The target was a polymerase nucleotidyl transferase domain-containing protein from Bacteria.

Target sequence: MNTKLKSLLEELKAGLQSRHGSRLHGVYLYGSYARDEESRDSDVDVLIVLDAIPSYAAEVDRTGALIAALSLKYSVSISRVFVSQRDWTQGQSPFLLNAREEAIAA

Starting nanobody, with residues numbered sequentially along the chain: QVQLQESGGGLVQPGGSLRLSCAASGSVSSIYATGWYRQPPGKQREWVATIDKDGIIDYADSVKGRFAISRDNAKNTVYLQMNDLKPEDTAVYYCNAYTEYKQSWGQGTQVTVSS

The predicted pose of the binder on its target:
């Protein structure tokens, strides 16, 4: 993991911790950056684990400013997904199965 | 969509000041953050400063203490106050507005710092 990506993920995790507190159970890098297969146009794919997600749209709105500011600062496109702790540990979708195999804790 | 118009560039002597403006129109309520970038002659575009929807501000190290970003929500305009200008600040300055999945760039405004 290069220095730029490491700094980005540290700032992101700190910002999420400030916003979510005890609801935040983890922040994970997945996708091409986690596999060291990224290109110039690859998104930084981030998976955010919360206690529960009663409204996905509310979480998108709550974190939008943070994601946007870091995307601008680091000149990357950050793609994020929210996952409940239950789904992260127990979910069987193809997405979750693949993400758990490759994820790197931020 | 969001349209951006920069203004306020010009020629200034070292030690001088300029204030750049970035006026936004269109779907301005969708903006999560606005940033300033610059492209010096013969160099890559570099990040300068960001202000997000919640008012959190960050600066590149090269401009801290000399530049100040601010926002006037009534005018949908983000400003960059540039003080103690140096020849190395010479660049085309761009603003960028970030929505959830899309960035919008302005066309840029030239700042030249020269004796």
């Amino acid at each position: 993991m290069n220095t730029k990506l490491k700094s980005l993920l540290e700032e992101l995790k700190a910002g999420l911790q400030s916003r979510h507190g005890s609801r935040l159970h983890g922040v994970y890098l997945y996708g091409s950056y986690a596999r060291d297969e990224e290109s110039r146009d690859s998104d930084v794919d981030v998976l955010i684990v919360l206690d529960a997600i009663p409204s996905y749209a509310a979480e998108v709105d709550r974190t939008g400013a943070l994601i946007a500011a870091l995307s601008l600062k680091y000149s990357v496109s950050i793609s994020r997904v929210f996952v409940s702790q239950r789904d992260w540990t127990q979910g069987q979708s193809p997405f979750l199965l693949n993400a758990r195999e490759e994820a790197i804790a931020a | 969509q969001v349209q951006l118009q920069e203004s306020g560039g010009g020629l200034v002597q070292p030690g001088g000041s300029l204030r750049l403006s970035c006026a936004a129109s269109g779907s301005v309520s969708s903006i999560y953050a606005t940033g300033w970038y610059r492209q010096p002659p013969g160099k890559q575009r570099e990040w300068v400063a960001t202000i997000d929807k919640d008012g959190i501000i960050d600066y590149a190290d090269s401009v801290k203490g000399r530049f100040a970003i601010s926002r006037d929500n009534a005018k949908n305009t983000v400003y960059l106050q540039m003080n103690d200008l140096k020849p190395e600040d010479t660049a085309v300055y761009y603003c960028n507005a970030y929505t959830e999945y899309k960035q919008s760039w302005g066309q840029g405004t030239q700042v030249t710092v020269s004796s």

No binding was measured for any of these proteins; the structures and the effects described are both outputs of a structure prediction model.

The first variant carried two replacements, Y32F in CDR1 and D54Q in CDR2. In the starting design, the baseline here, Y32 lay against G64, A65 and A68 on a target helix, while D54 made only slight contact with the target's R19 and A65. After Y32F and D54Q, the nanobody was predicted to hold on to the target more loosely than the baseline did, so the baseline was kept. F32 covered the same three residues, and Q54 kept a marginal contact with A65 alone. These contacts do not explain the loss, and the two replacements were not separated.

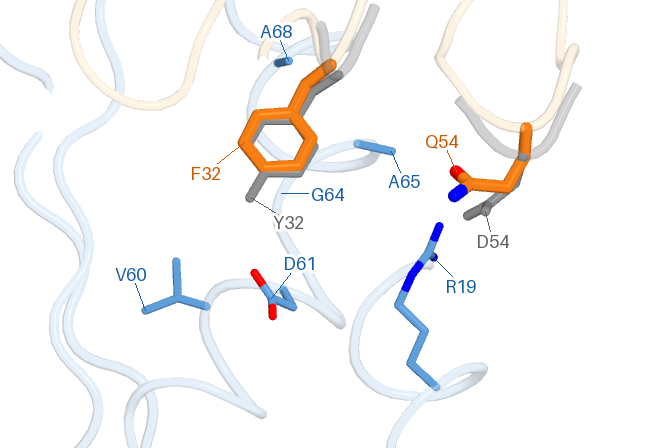
Close-up of Y32F and D54Q, with target residues R19, V60, D61, G64, A65 and A68 in blue, the old side chains in gray and the new ones in orange. These views use one predicted model apiece and draw its polar contacts as dashes; the discussion ignores those that don't recur across predictions.

The next variant combined T50N in CDR2 with Y98M in CDR3. T50 had packed against the target's A69; Y98 had rested on A68, S71 and L72 and hydrogen-bonded to S71. Against the baseline, T50N with Y98M was predicted to leave the nanobody a better binder, and this variant became the new baseline. N50 formed a hydrogen bond to the backbone of A69 and packed on L72. M98 kept all three packing contacts but gave up the hydrogen bond to S71. Elsewhere, Y37 gained a hydrogen bond to the backbone of K73, and Q103 came to rest on L72. Asparagine's polar amide suits an exposed backbone and methionine's nonpolar chain suits A68 and L72, but the gain could not be assigned to either replacement.

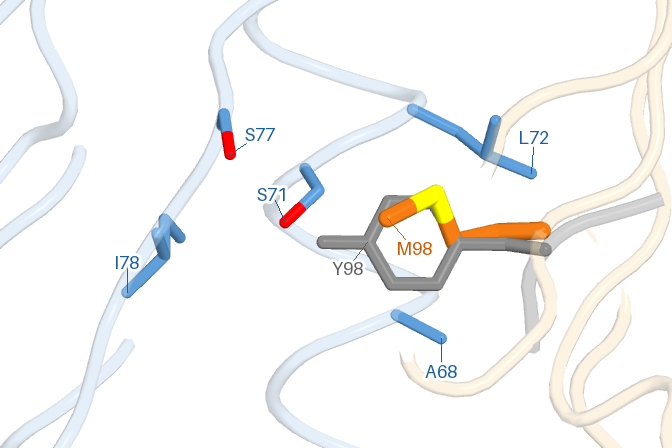
Close-up of Y98M, with target residues A68, S71, L72, S77 and I78.

K53W in CDR2 and Q103M in CDR3 were then made together. K53 had packed on the target's A65, and Q103 on L72. Regarding the target, the K53W and Q103M variant was predicted to be about as good a binder as the baseline, which was retained. W53 met A65 only lightly despite its size, whereas M103 stayed on L72 and also reached S75, in the loop after the helix. The small gain in contact at one position may have offset the small loss at the other.

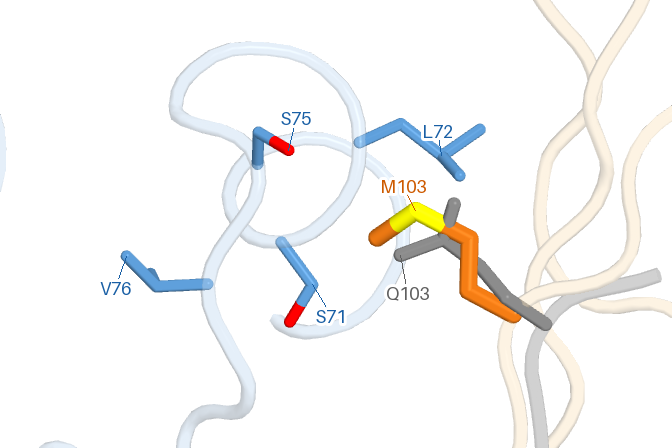
Close-up of Q103M, with target residues S71, L72, S75 and V76.

A33F was a single replacement in CDR1. A33 sat against A68 and A69, two small residues on the target helix. Variant A33F on the nanobody; predicted affinity was strongly decreased relative to the baseline, which stayed in place. The model gave no reliable placement for the variant, so the contacts of F33 could not be read. The likeliest reason is bulk: phenylalanine is far larger than alanine, and A33 was already in contact with the helix.

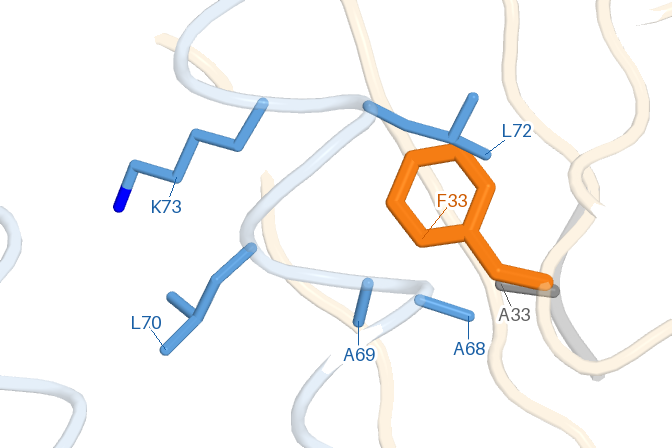
Close-up of A33F laid onto the earlier design's pose, with target residues A68, A69, L70, L72 and K73.

Y32V and T34Y changed two CDR1 positions at once. Y32 still covered G64, A65 and A68 of the target, and T34 grazed L72. Y32V with T34Y was a large predicted loss for binding, and the baseline did not change. The predicted complex was too uncertain to show what V32 or Y34 touched. Valine offers less surface than tyrosine, and tyrosine brings more bulk than threonine; either change, or both, could have been responsible.

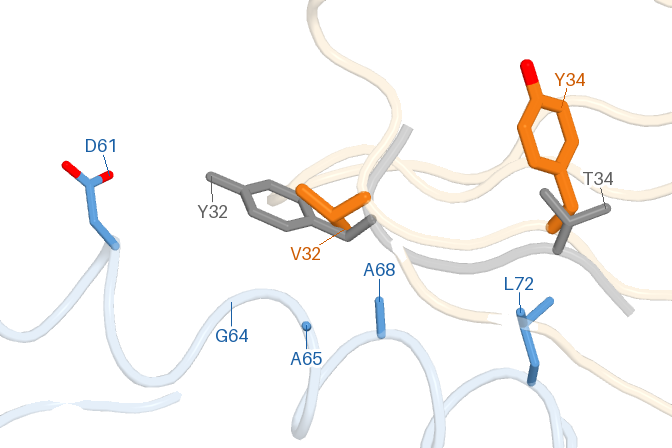
Close-up of Y32V and T34Y, with target residues D61, G64, A65, A68 and L72.

G35R in CDR1 was paired with A97S in CDR3. Both original residues were small and made only glancing contact with the target's L72. After G35R and A97S, the nanobody was predicted to hold on to the target much more loosely than the baseline did, and the baseline was kept. No dependable contacts were available for R35 or S97. Arginine added both length and charge beside a nonpolar leucine, a plausible source of trouble, although the variant did not isolate it from the serine.

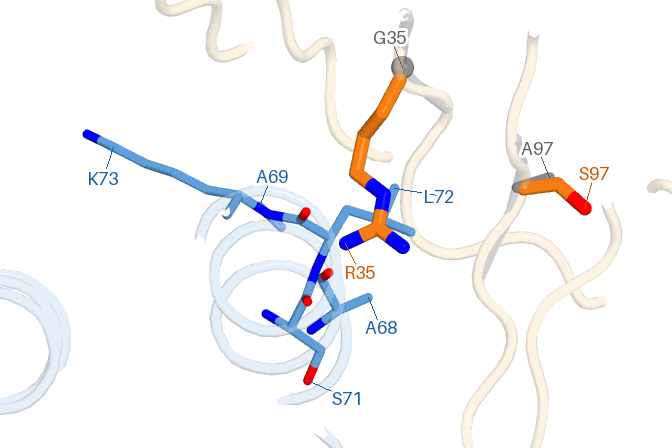
Close-up of G35R and A97S laid onto the earlier design's pose, with target residues A68, A69, S71, L72 and K73.

N96I replaced a polar CDR3 residue with a nonpolar one. N96 had only brushed the target's L72. Against the baseline, N96I was predicted to leave the nanobody a better binder, and it was carried forward as the new baseline. I96 packed properly on L72, while Q103 lost its own contact with that residue. As this was a single replacement, the predicted gain belonged to position 96, probably because a branched hydrocarbon side chain suits leucine better than an amide does.

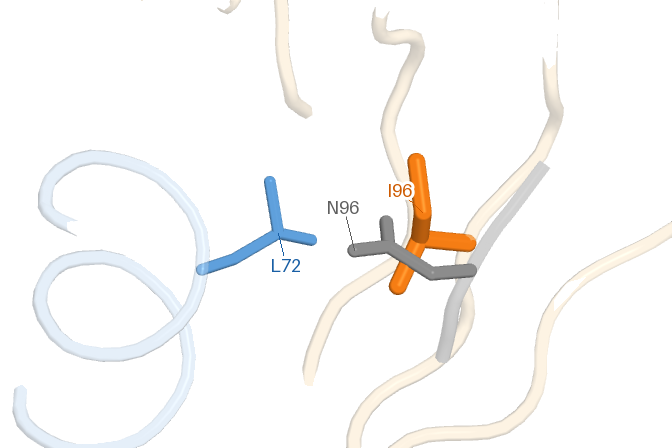
Close-up of N96I, with target residue L72.

T34N and G35S were neighboring replacements in CDR1. T34 and G35 each touched the target's L72 only slightly. Regarding the target, the T34N and G35S variant was predicted to be a much worse binder than the baseline, which was retained. The model did not settle on a trustworthy arrangement, leaving the contacts of N34 and S35 unknown. Both changes were modest in size, and the slight contacts they replaced do not account for so large an effect.

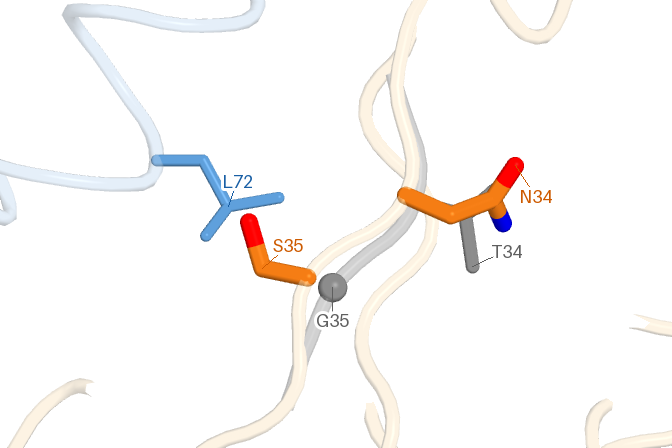
Close-up of G35S and T34N laid onto the earlier design's pose, with target residue L72.

I96F and E100Y were both in CDR3. I96 packed on the target's L72, and E100 formed a salt bridge with R80, on a strand. Variant I96F and E100Y on the nanobody; predicted affinity was greatly decreased relative to the baseline, which remained in use. Neither F96 nor Y100 could be placed with confidence. Tyrosine has no negative charge with which to pair with R80, which may have contributed, but the larger ring at position 96 was changed at the same time.

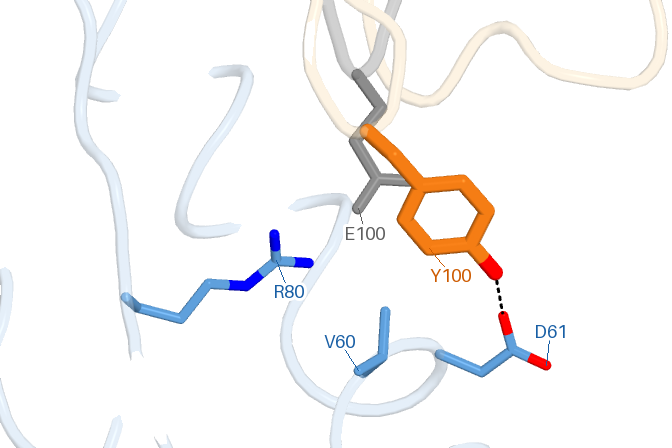
Close-up of E100Y, with target residues V60, D61 and R80.

K53R in CDR2 was combined with Q103K in CDR3. K53 made a slight contact with the target's A65, and Q103 had no steady partner. K53R with Q103K was predicted to be close to neutral for binding, so the baseline stood. R53 lightly touched D61 and A65, and K103 skimmed S71, L72, S75 and V76. Y32 gained a hydrogen bond to D61 and D58 packed on K73, but A33 lost its packing on A69 and Y37 its hydrogen bond to the backbone of K73. These gains and losses may roughly have canceled.

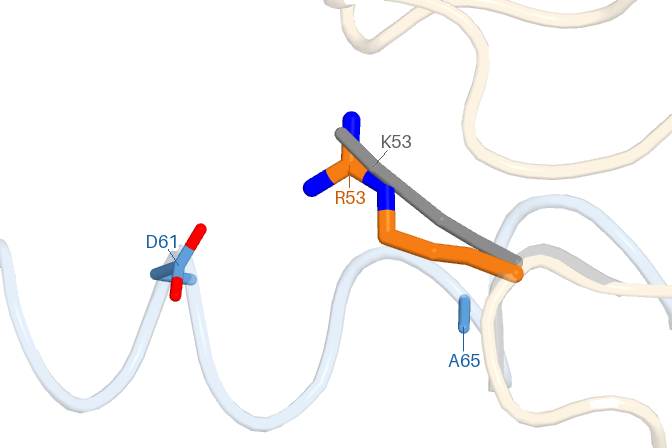
Close-up of K53R, with target residues D61 and A65.

Y32L in CDR1 and D54S in CDR2 came next as a pair. Y32 packed on G64, A65 and A68, and D54 in this baseline formed a salt bridge with the target's R19. After Y32L and D54S, the nanobody was predicted to hold on to the target more tightly than the baseline did, and the variant became the new baseline. L32 packed on G64 and A68, while S54 gave up the salt bridge for a faint contact with A65. Leucine's nonpolar side chain may suit this surface of glycine and alanine, but the pair alone did not show which replacement helped.

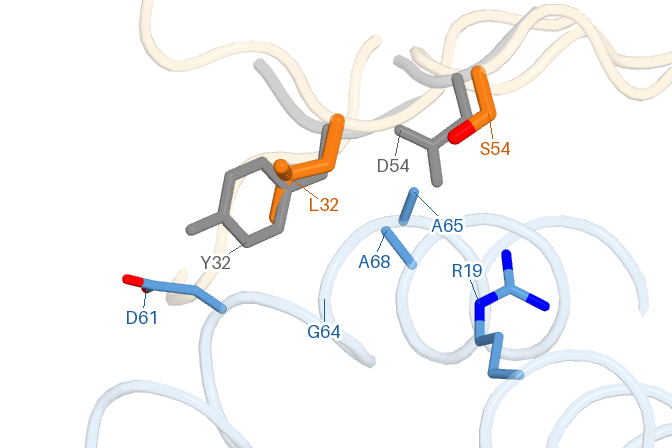
Close-up of Y32L and D54S, with target residues R19, D61, G64, A65 and A68.

D52M and D58N each removed a negative charge from CDR2. D52 packed on the target's A65; D58 formed a salt bridge with K73, although it also lay near the like-charged E11. Against the baseline, D52M with D58N was predicted to leave the nanobody a much poorer binder, and the baseline was unchanged. No firm contacts could be assigned to M52 or N58. Neutral asparagine could not keep the salt bridge to K73, a possible cause, but the effect of D52M was not separated from it.

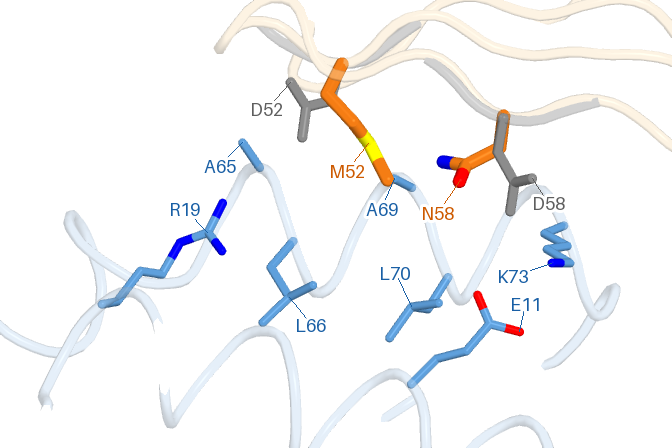
Close-up of D52M and D58N laid onto the earlier design's pose, with target residues E11, R19, A65, L66, A69, L70 and K73.

D58R in CDR2 was joined with M98Y in CDR3. D58 paired with the target's K73 near E11, and M98 packed on A68, S71 and L72. Regarding the target, the D58R and M98Y variant was predicted to be a far worse binder than the baseline, which was kept. The predicted pose was not reliable enough to describe R58 or Y98. Arginine would place a positive charge where D58 had faced the positive K73, so repulsion is a reasonable suspicion, with the share due to M98Y unresolved.

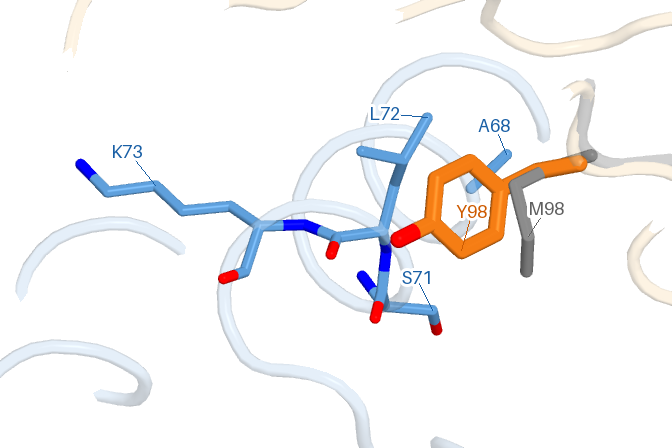
Close-up of M98Y laid onto the earlier design's pose, with target residues A68, S71, L72 and K73.

S54N was a single CDR2 replacement. S54 made only a slight contact with the target's A65. Variant S54N on the nanobody; predicted affinity was roughly matched to the baseline, which stayed as it was. N54 touched A65 and R19, both weakly. One small, uncharged polar residue had replaced another at the margin of the interface, which fits the lack of a clear effect.

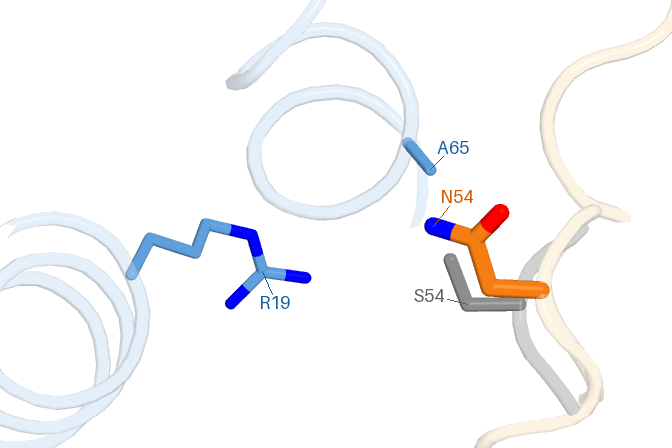
Close-up of S54N, with target residues R19 and A65.

D52L tested a nonpolar side chain in CDR2 by itself. D52 packed on the target's A65. D52L was a large predicted loss for binding, and the baseline was retained. L52 packed on A69 instead of A65, and A33 no longer packed on A69. Y37 gained a hydrogen bond to the backbone of S75, which evidently did not compensate in the prediction. The loss could be assigned to position 52, where a bulkier, uncharged side chain appeared to disturb the neighboring contacts.

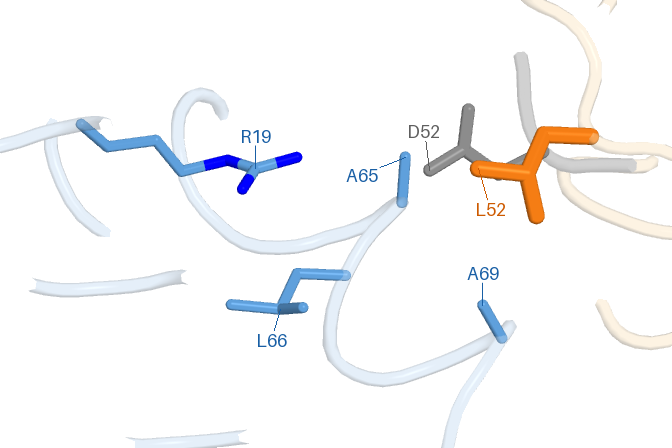
Close-up of D52L, with target residues R19, A65, L66 and A69.

L32Y put tyrosine back in CDR1 while S54 stayed in place. L32 packed on the target's G64 and A68. After L32Y, the nanobody was predicted to hold on to the target more loosely than the baseline did, so leucine was kept. Y32 touched G64, A68 and also A65, so the number of residues reached does not explain the loss. The more polar, aromatic side chain may simply have suited this small, nonpolar surface less well than leucine.

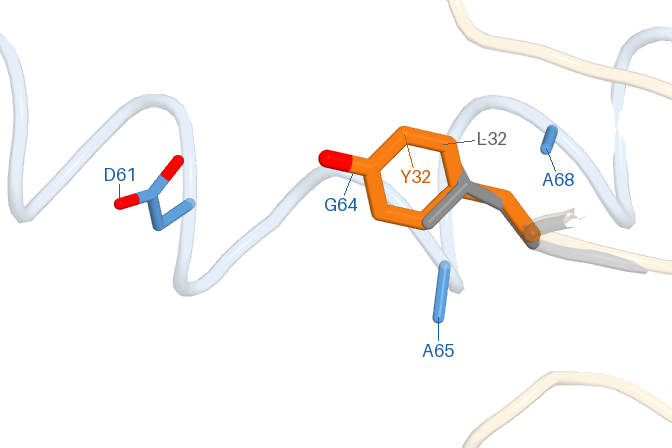
Close-up of L32Y, with target residues D61, G64, A65 and A68.

D52Y and I56Y introduced two tyrosines into CDR2. D52 packed on the target's A65, and I56 lightly touched R19. Against the baseline, D52Y with I56Y was predicted to leave the nanobody a much poorer binder, and the baseline remained. Neither Y52 nor Y56 had a position that could be trusted. Two large rings in place of smaller side chains may have crowded the helix, though their separate effects were unknown.

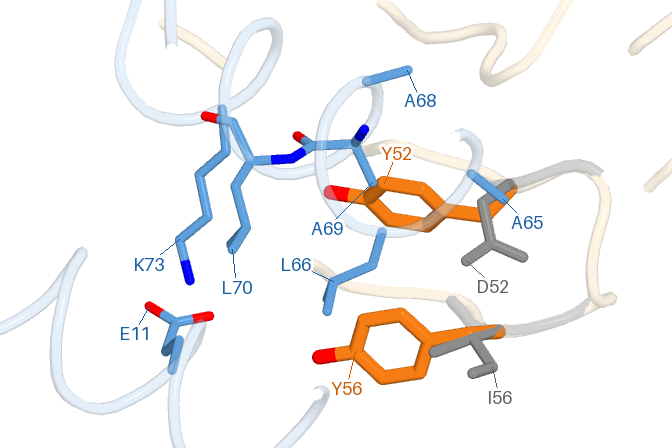
Close-up of D52Y and I56Y laid onto the earlier design's pose, with target residues E11, A65, L66, A68, A69, L70 and K73.

L32Y was then combined with D52E. L32 packed on the target's G64 and A68, and D52 on A65. Regarding the target, the L32Y and D52E variant was predicted to be a far worse binder than the baseline, which was kept. Y32 again packed on G64, A65 and A68; E52 stayed on A65 and formed a salt bridge with R19. The loss was larger than the one predicted for L32Y alone, which suggests that the longer glutamate was itself unfavorable, even with its charge preserved and a new partner found.

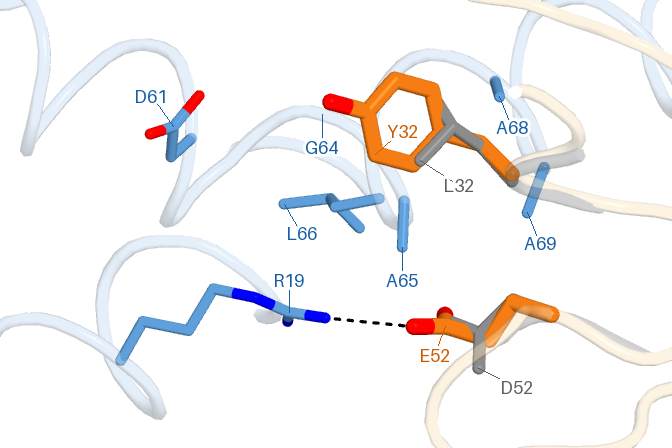
Close-up of L32Y and D52E, with target residues R19, D61, G64, A65, L66, A68 and A69.

D58P changed a single CDR2 position. D58 formed the salt bridge with the target's K73 while lying close to E11. Variant D58P on the nanobody; predicted affinity was sharply decreased relative to the baseline, which was not replaced. P58 had no lasting contact with the target. Proline carries no charge and could not pair with K73, so the loss of that salt bridge is the likely reason.

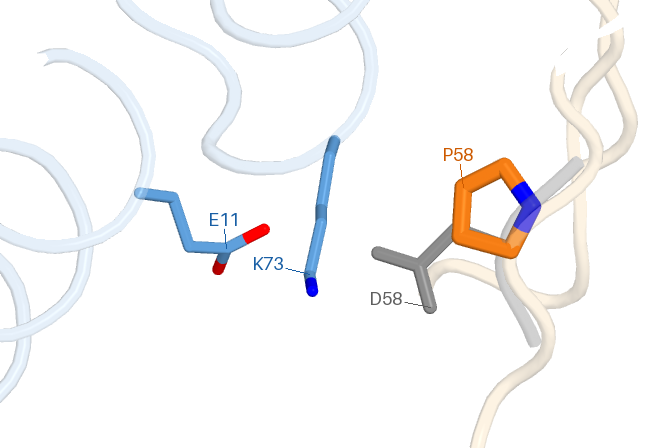
Close-up of D58P, with target residues E11 and K73.

The best design overall was therefore the Y32L and D54S variant, which also carried T50N, Y98M and N96I. It was predicted to bind far better than the starting nanobody.

Final nanobody sequence: QVQLQESGGGLVQPGGSLRLSCAASGSVSSILATGWYRQPPGKQREWVANIDKSGIIDYADSVKGRFAISRDNAKNTVYLQMNDLKPEDTAVYYCIAMTEYKQSWGQGTQVTVSS

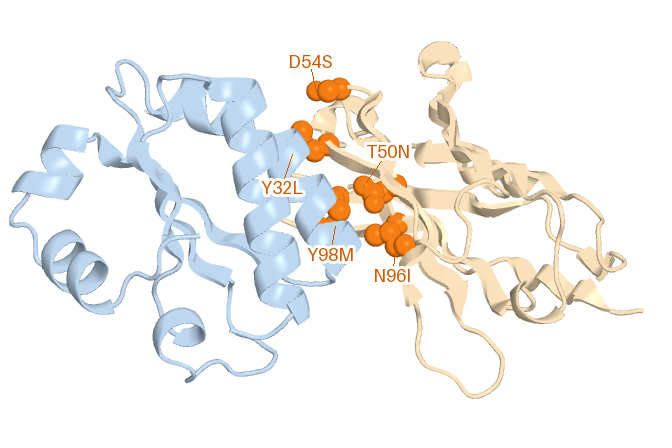
The whole final complex, with the target in pale blue, the nanobody in pale orange and the side chains that differ from the start as orange spheres.

Taken together, the predictions favored a binder that lies closely on the target's alanine-rich helix and places a few charges at its edges. At position 32, leucine was favored over tyrosine against G64 and A68; phenylalanine and valine fared poorly, but only in company with other replacements. Position 33 called for a side chain as small as alanine beside A68 and A69. Around L72, isoleucine at 96 was a clear predicted gain over asparagine, and methionine at 98 served well, though its benefit was never separated from that of N50. Y37 added hydrogen bonds to the backbone of L72 and K73, and W47 packed on K73; neither was varied.

The acidic positions were less forgiving. Aspartate was favored at 52, where leucine alone failed and glutamate appeared too long, and at 58, where it paired with K73 despite the nearby E11. Glutamate at 100 paired with R80 and is best kept, although its only replacement was tested alongside another. Positions 53, 54 and 103 tolerated several side chains with little predicted change, so they offered little leverage. The predictions advised against bulk at 33, against losing the aspartates at 52 and 58, and, more tentatively, against altering 34 and 35, where every variant tried was a paired one and fared much worse.